The target is ribonuclease P protein component 2 from an Archaeoglobi archaeon.

Target sequence: MKDERFRYLAIRIHSQEEIGEEEFARELWSSAYSLFGDLGVSRINLKLIRYSYPFAVVRCSHTSVEMLRSSLACMKEVNGKELCVQVLGISGTIKTAIEKFIQKRLSELGKAENHMSS

Starting binder sequence: QREELRKLYIRLFKAAEEVAKKAGNFPDGKPYIDSVEIPDENGKNLYVLYFRIFKDDGDYFFRIERMERVQ

Structure prediction before any mutation:
């Protein structure tokens, strides 16, 4: 009856310096663990789907959107680099998350062939 | 214990989001600093959530700075 369902948050990272994918992911998981503990983080079913600074797509379980939003909102610093995370939109598919919320800004930054290995 | 913290963070997050929506006009790129007070369900404890509100291209978002128990 109930299938596992995901939600995809399109986000923009605001920082004075570029933030790498690995360090961003580490701090995101750290934030989630700090707020919700091991069992809470397990329920989020968190995954970093796409990363092309300053944009990313992050997945969570459909019931955990607010926990993921809170984890993102609590991120203040990554390796001494101050940041603020903006949630641009939420979608049930990766394609819609990118096309609806990120695509316009990505085209202004140029097409990024680099993200294909992430 | 952790379940109560989850519920509290979600309530405080929603309250901060409502404040951000109602904050009205402030310049793009200049963070607006504010706080909200939320009593727990028993009314015995008062919590204050400090946050910064940002505006980008007409969209509001925020960063949670800290939470304190006041009472």
């Amino acid at each position: 009856m109930k299938d596992e369902r995901f939600r995809y948050l399109a986000i923009r990272i605001h920082s004075q310096e570029e933030i790498g994918e690995e360090e961003f992911a580490r701090e995101l998981w750290s934030s989630a663990y700090s707020l919700f503990g091991d069992l809470g983080v397990s329920r989020i079913n968190l995954k970093l789907i796409r990363y092309s600074y300053p944009f990313a797509v992050v997945r969570c379980s459909h019931t955990s959107v607010e926990m993921l939003r809170s984890s993102l909102a609590c991120m203040k610093e990554v390796n001494g680099k101050e940041l603020c995370v903006q949630v641009l939109g939420i979608s049930g598919t990766i394609k819609t998350a990118i096309e609806k919320f990120i695509q316009k800004r990505l085209s202004e930054l140029g097409k990024a062939e680099n993200h294909m290995s992430s | 214990q952790r379940e109560e913290l989850r519920k509290l963070y979600i309530r405080l997050f929603k309250a901060a989001e409502e404040v951000a929506k109602k904050a009205g006009n402030f310049p793009d790129g200049k963070p607006y600093i504010d706080s909200v007070e939320i009593p727990d369900e028993n009314g015995k404890n008062l919590y204050v959530l400090y946050f910064r509100i940002f505006k980008d291209d007409g969209d509001y978002f925020f960063r949670i700075e800290r939470m304190e128990r006041v009472q």

All structures here were modeled, and every effect on binding is a prediction that has not been tested in the laboratory.

The first trial made the mutation Arg63Met in the binder's third strand, and the result was a large predicted loss. In the parent, the best design so far, Arg63 lay against the target's Lys76 and Cys84, formed a salt bridge with Glu82 and hydrogen-bonded to the backbone of Leu83. Methionine has a long side chain but lacks the charged, hydrogen-donating tip, which probably mattered here. The variant could not be placed reliably on the target and was dropped.

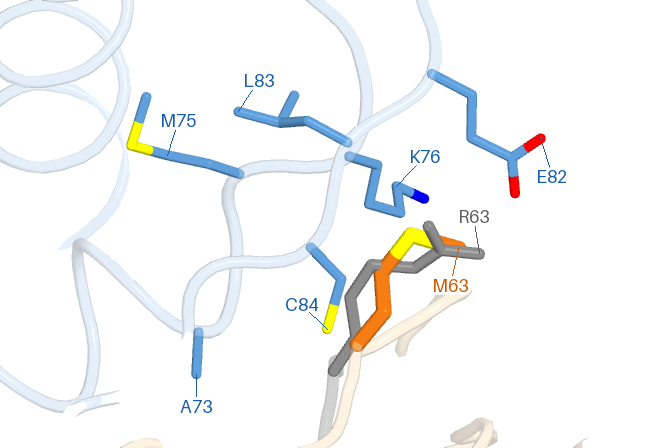
Arg63Met near the target's Lys76, Glu82, Leu83 and Cys84, with the old side chain in gray, the new one in orange and target residues in blue. Dashes in these pictures mark polar contacts in a single prediction; the discussion ignores those that don't recur across predictions.

Arg63Phe together with Ile64Lys ranked far lower than the parent, again without a dependable binding position. Phenylalanine could not supply the polar bonds of Arg63. Ile64 had shared a backbone hydrogen bond with the target's Ala73 and rested against Ala73 and Cys74, a nonpolar patch unlikely to suit a charged lysine. Either mutation could have been responsible, and neither was kept.

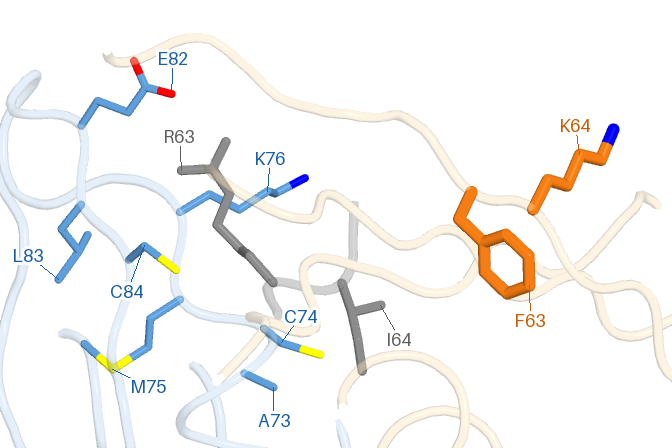
Arg63Phe and Ile64Lys, laid onto the parent's pose, beside the target's Ala73, Cys74, Glu82 and Cys84.

Lys14Arg, in the binder's first helix, was predicted to be harmless, though no improvement. Both side chains formed a salt bridge with the target's Glu66, so the two positive groups appeared interchangeable. The parent kept its lysine.

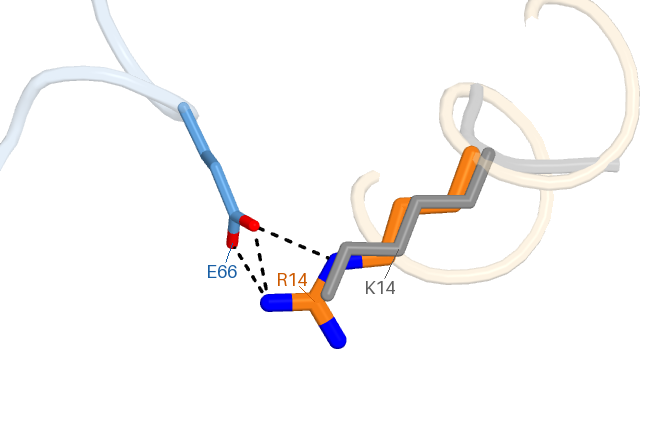
Lys14Arg and the target's Glu66.

Predicted affinity increased with Ile10Leu and Asp59Gln. In the first helix, Ile10 had touched the target's Glu66, whereas leucine also reached Phe36 and Met67. In the third strand, Gln59 preserved the aspartate's hydrogen bond to the target's Gln86 and added one to the backbone of Val87, plausibly because glutamine is longer and can donate hydrogen bonds as well as accept them. This trial alone could not divide the credit. The double mutant became the parent.

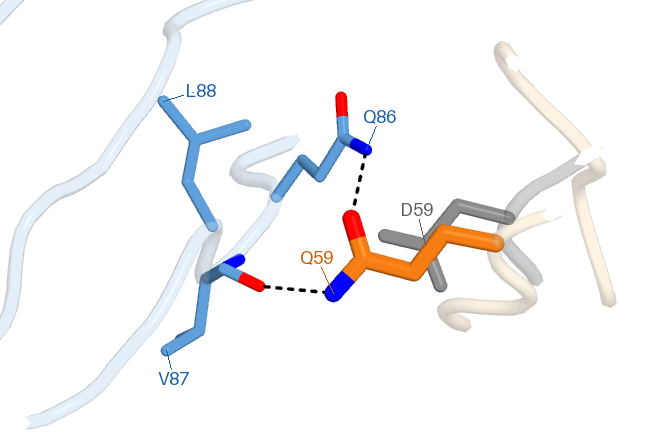
Asp59Gln beside the target's Gln86, Val87 and Leu88.

Leu5Arg combined with Ile64Val brought a predicted gain. Position 5, in the first helix, had no lasting contact with the target before or after, and the smaller Val64 retained the backbone bond to the target's Ala73 and the packing against Ala73 and Cys74. New contacts appeared nearby: the binder's Asp56, Phe61 and Arg63 met the target's Gln86, Val85 and Glu82, respectively. The strands may have settled more closely, but neither mutation could be singled out as the cause. Both were carried forward.

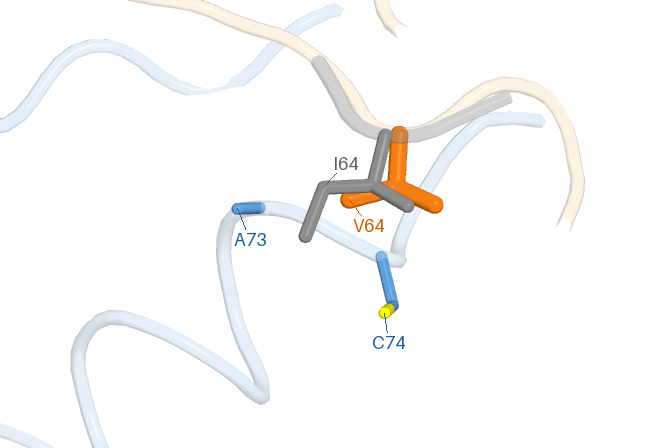
Ile64Val next to the target's Ala73 and Cys74.

Phe13Leu with Asp57Ala was predicted to be harmful. From the first helix, the Phe13 ring had contacted the target's Leu35, Ser70 and Cys74, while leucine met only Arg69. Ala57, in a loop, removed a negative charge close to the target's Glu108 but merely grazed that residue and Arg105. The loss of ring packing may have outweighed any relief from repulsion, although the mutations were not separated. The parent was retained.

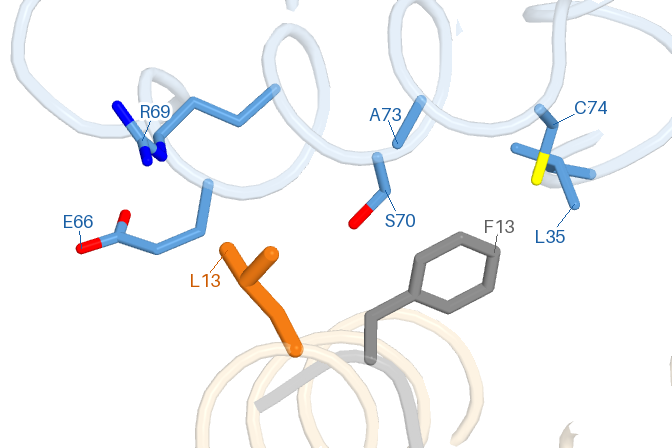
Phe13Leu among the target's Leu35, Arg69, Ser70 and Cys74.

A variant with Phe62Ala and Met67Ile, both in the binder's third strand, ranked lower. Phe62 had leaned on the target's Ala73, which the short alanine hardly reached. The binder's Met67 had only brushed the target's Leu35, and isoleucine made no consistent contact. Removing the ring seemed the likelier cause, without being proven, and the pair was discarded.

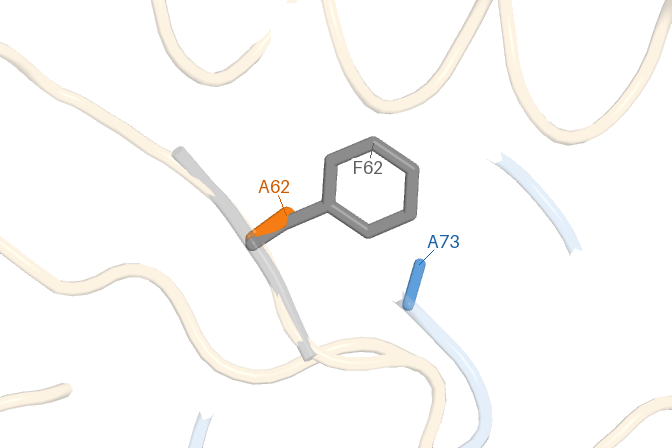
Phe62Ala and the target's Ala73.

With Leu10Tyr and Lys14Leu, predicted affinity decreased. Leu10 had nestled against the target's Glu66 and Met67, and the bulkier tyrosine kept only Glu66. Leu14, being uncharged, gave up the salt bridge to that glutamate. Poorer fit and lost charge pairing could both have contributed, so the parent remained unchanged.

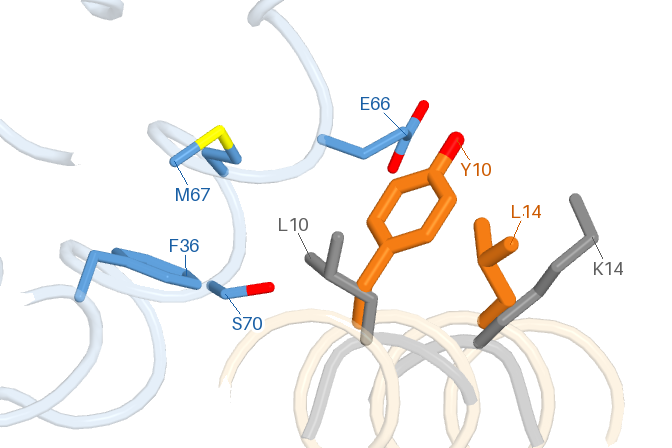
Leu10Tyr and Lys14Leu facing the target's Phe36, Glu66, Met67 and Ser70.

Phe61Tyr, in the third strand, gave a predicted loss and was not kept. The phenylalanine had lain across the target's His14, Cys84, Val85 and Gln86. Tyrosine gained a hydrogen bond to His14 but no longer touched Val85, and the binder's neighboring Phe62 lost the target's Ala73. Accommodating the hydroxyl may have disturbed the strand's fit, a reminder that an added hydrogen bond can cost more than it returns.

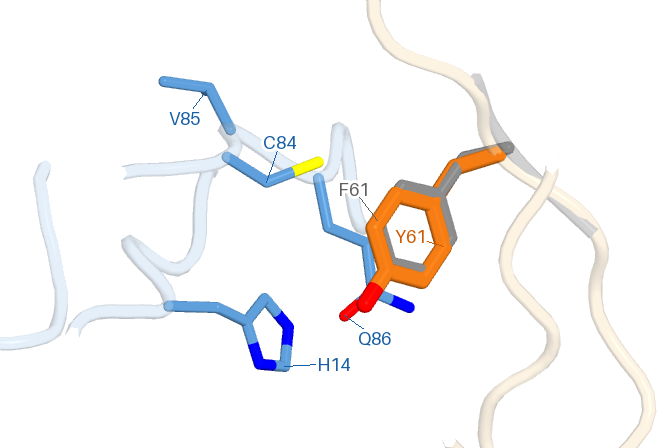
Phe61Tyr against the target's His14, Cys84, Val85 and Gln86.

Glu17Val and Glu41Ala together ranked below the parent and were set aside. Glu17, in the first helix, had formed a salt bridge with the target's Arg69, whereas valine had no steady partner. Loop position 41 made no regular contact in either form. The missing salt bridge was the most direct explanation, though not an isolated one.

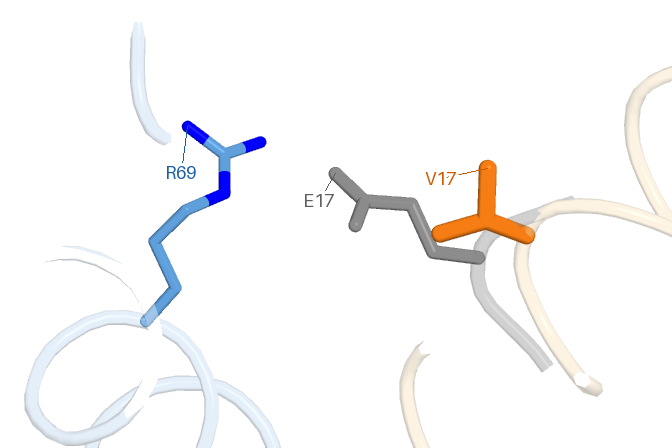
Glu17Val and the target's Arg69.

Leu10Ile, a return to the starting residue, left predicted affinity about the same, and leucine stayed. Both isomers touched the target's Glu66 and Met67. Their equivalence suggested that the earlier gain from Ile10Leu and Asp59Gln had come mainly from the glutamine, although the parent had changed since then.

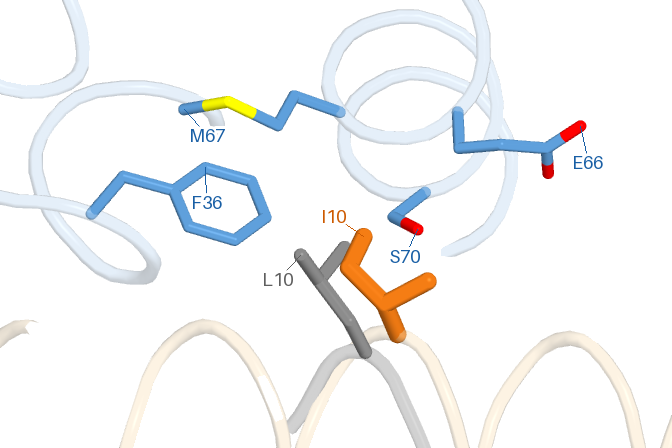
Leu10Ile near the target's Phe36, Glu66, Met67 and Ser70.

Arg2Phe, at the start of the first helix, was predicted to be helpful. The arginine had only skimmed the target's Gly37, but phenylalanine settled against Phe36, Leu39, Gly40 and Arg43. Because glycine has no side chain, it can leave room on a helix surface for a flat ring, and this ring probably covered a largely nonpolar patch that arginine had left unused. The binder's Arg5 also gained a hydrogen bond to the backbone of the target's Leu35. This variant became the parent.

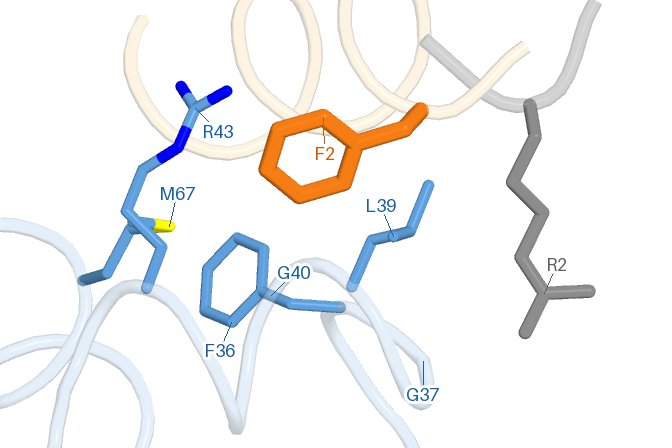
Arg2Phe beside the target's Phe36, Gly37, Leu39, Gly40 and Arg43.

Phe2Leu decreased predicted affinity. Leucine still touched the target's Phe36 and Leu39 but lost Gly40 and Arg43. Hydrophobicity alone seemed insufficient without the breadth of the ring, and phenylalanine was retained.

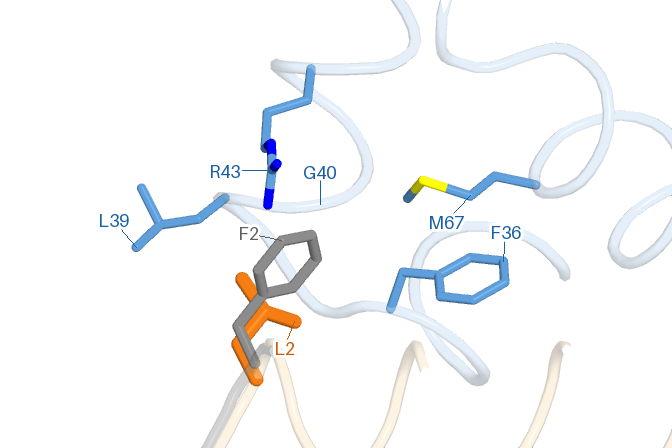
Phe2Leu with the target's Phe36, Leu39, Gly40 and Arg43.

For Phe13His, the predicted loss was large. In this parent, Phe13 sat against the target's Ser70, Ala73 and Cys74. Histidine instead contacted Arg69 and hydrogen-bonded to it, while the binder's Leu10 lost the target's Met67. Like leucine earlier, the smaller residue failed to hold the patch around Cys74, suggesting a need for a large nonpolar ring. The mutation was rejected.

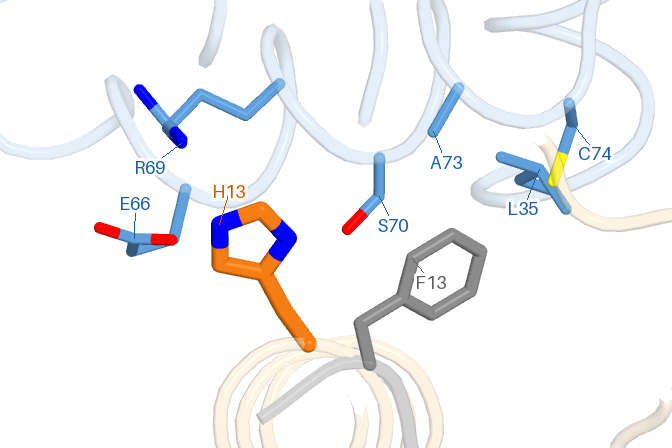
Phe13His among the target's Arg69, Ser70, Ala73 and Cys74.

Phe2Met paired with Gln59Leu ranked far lower and was dropped. The flexible methionine made only glancing contact with the target's Phe36, leaving the rest of the ring's site vacant. Leucine could not reproduce the glutamine's hydrogen bonds to the target's Gln86 and the Val87 backbone, and the binder's Asp56 and Phe61 lost their packing with Gln86 and Val85, respectively. Both the helix and the strands gave up contacts, so the cost could not be assigned to one mutation.

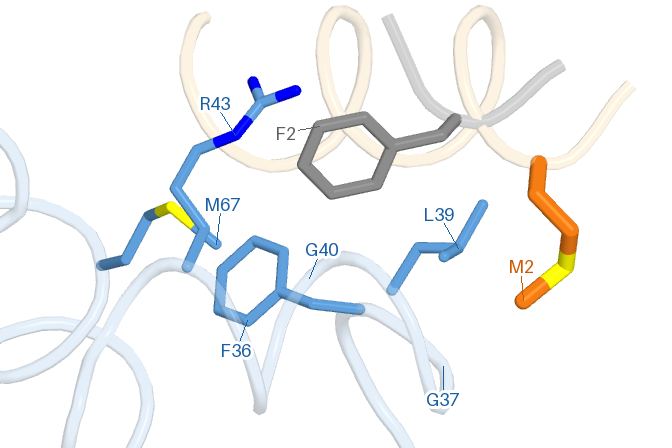
Phe2Met near the target's Phe36, Leu39, Gly40 and Arg43.

Glu3Gln with Arg63Tyr was predicted to be very harmful, and no trustworthy complex emerged. Glu3, in the first helix, had formed a salt bridge with the target's Arg43, as Arg63 had with Glu82, and both replacements were neutral. The result agreed with the other substitutions of Arg63, so it revealed little about Glu3 itself. The parent stood.

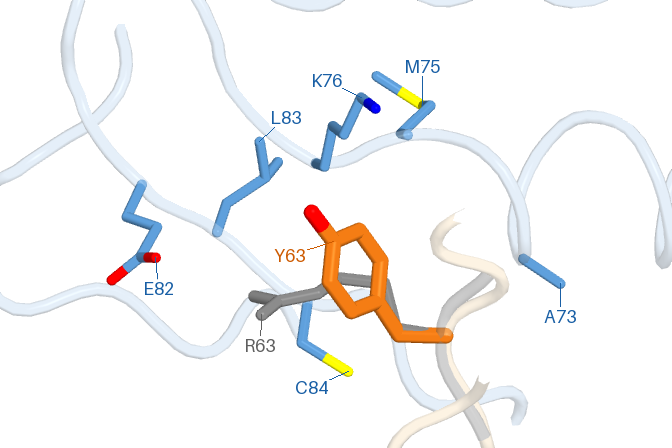
Arg63Tyr beside the target's Met75, Lys76, Glu82, Leu83 and Cys84.

Predicted affinity fell sharply with Leu10Arg and Glu17Ile. Arg10 made a salt bridge with the target's Glu66 but lost leucine's contact with Met67, and Ile17 abandoned the salt bridge to the target's Arg69. The binder's Phe13 also came away from the target's Cys74. The new charge pair apparently did not offset these combined losses, and neither mutation was kept.

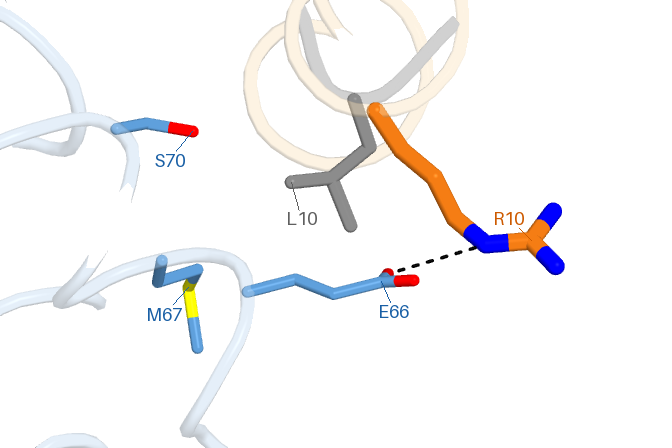
Leu10Arg near the target's Glu66, Met67 and Ser70.

Pro31Ser, in a binder loop, ranked higher and was adopted. Neither residue had a stable contact with the target. The binder's Glu17 no longer lay close to the target's like-charged Glu66, but the contacts offered no clear explanation for the predicted gain. Replacing the rigid proline may have let the binder adjust its shape.

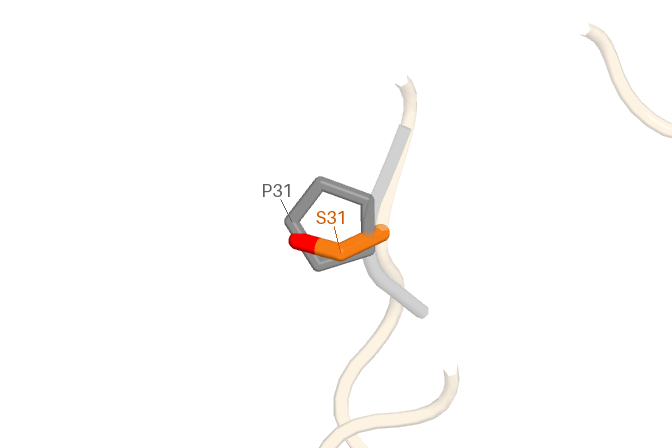
Pro31Ser, with no target residue close enough to be drawn.

That variant was the best design overall. It carried Arg2Phe, Leu5Arg, Ile10Leu, Pro31Ser, Asp59Gln and Ile64Val, ranked far higher than the starting binder and had a confidently predicted interface.

Final binder sequence: QFEERRKLYLRLFKAAEEVAKKAGNFPDGKSYIDSVEIPDENGKNLYVLYFRIFKDDGQYFFRVERMERVQ

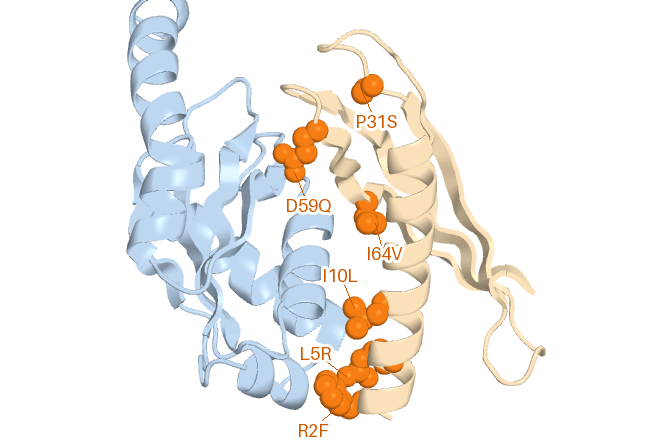
The final complex, with the target in pale blue, the binder in pale orange and side chains that differ from the start as orange spheres.

Against this target, the predictions favored a helix and a pair of strands, each combining nonpolar packing with well-placed polar groups. On the binder's helix, they favored phenylalanine at position 2, over the target's Leu39 and Gly40, and at position 13, against Ser70, Ala73 and Cys74. Leucine or isoleucine suited position 10, beside the target's Met67. Lysine and arginine served equally at position 14, and paired mutations supported keeping Glu17 opposite the target's Arg69.

On the binder's strands, the predictions favored Arg63 for its bonds to the target's Glu82 and Leu83 backbone, Gln59 for Gln86 and the Val87 backbone, and phenylalanine at position 61 and probably 62. Valine or isoleucine at position 64 maintained contact with the target's Ala73 and Cys74. The binder's Asp56, paired with the target's Arg12 and Arg105, was part of the interface but was never varied. The changes to avoid, by these predictions, were replacing Arg63 with a neutral residue, shrinking the interface phenylalanines, and trading nonpolar packing for a new hydrogen bond or salt bridge.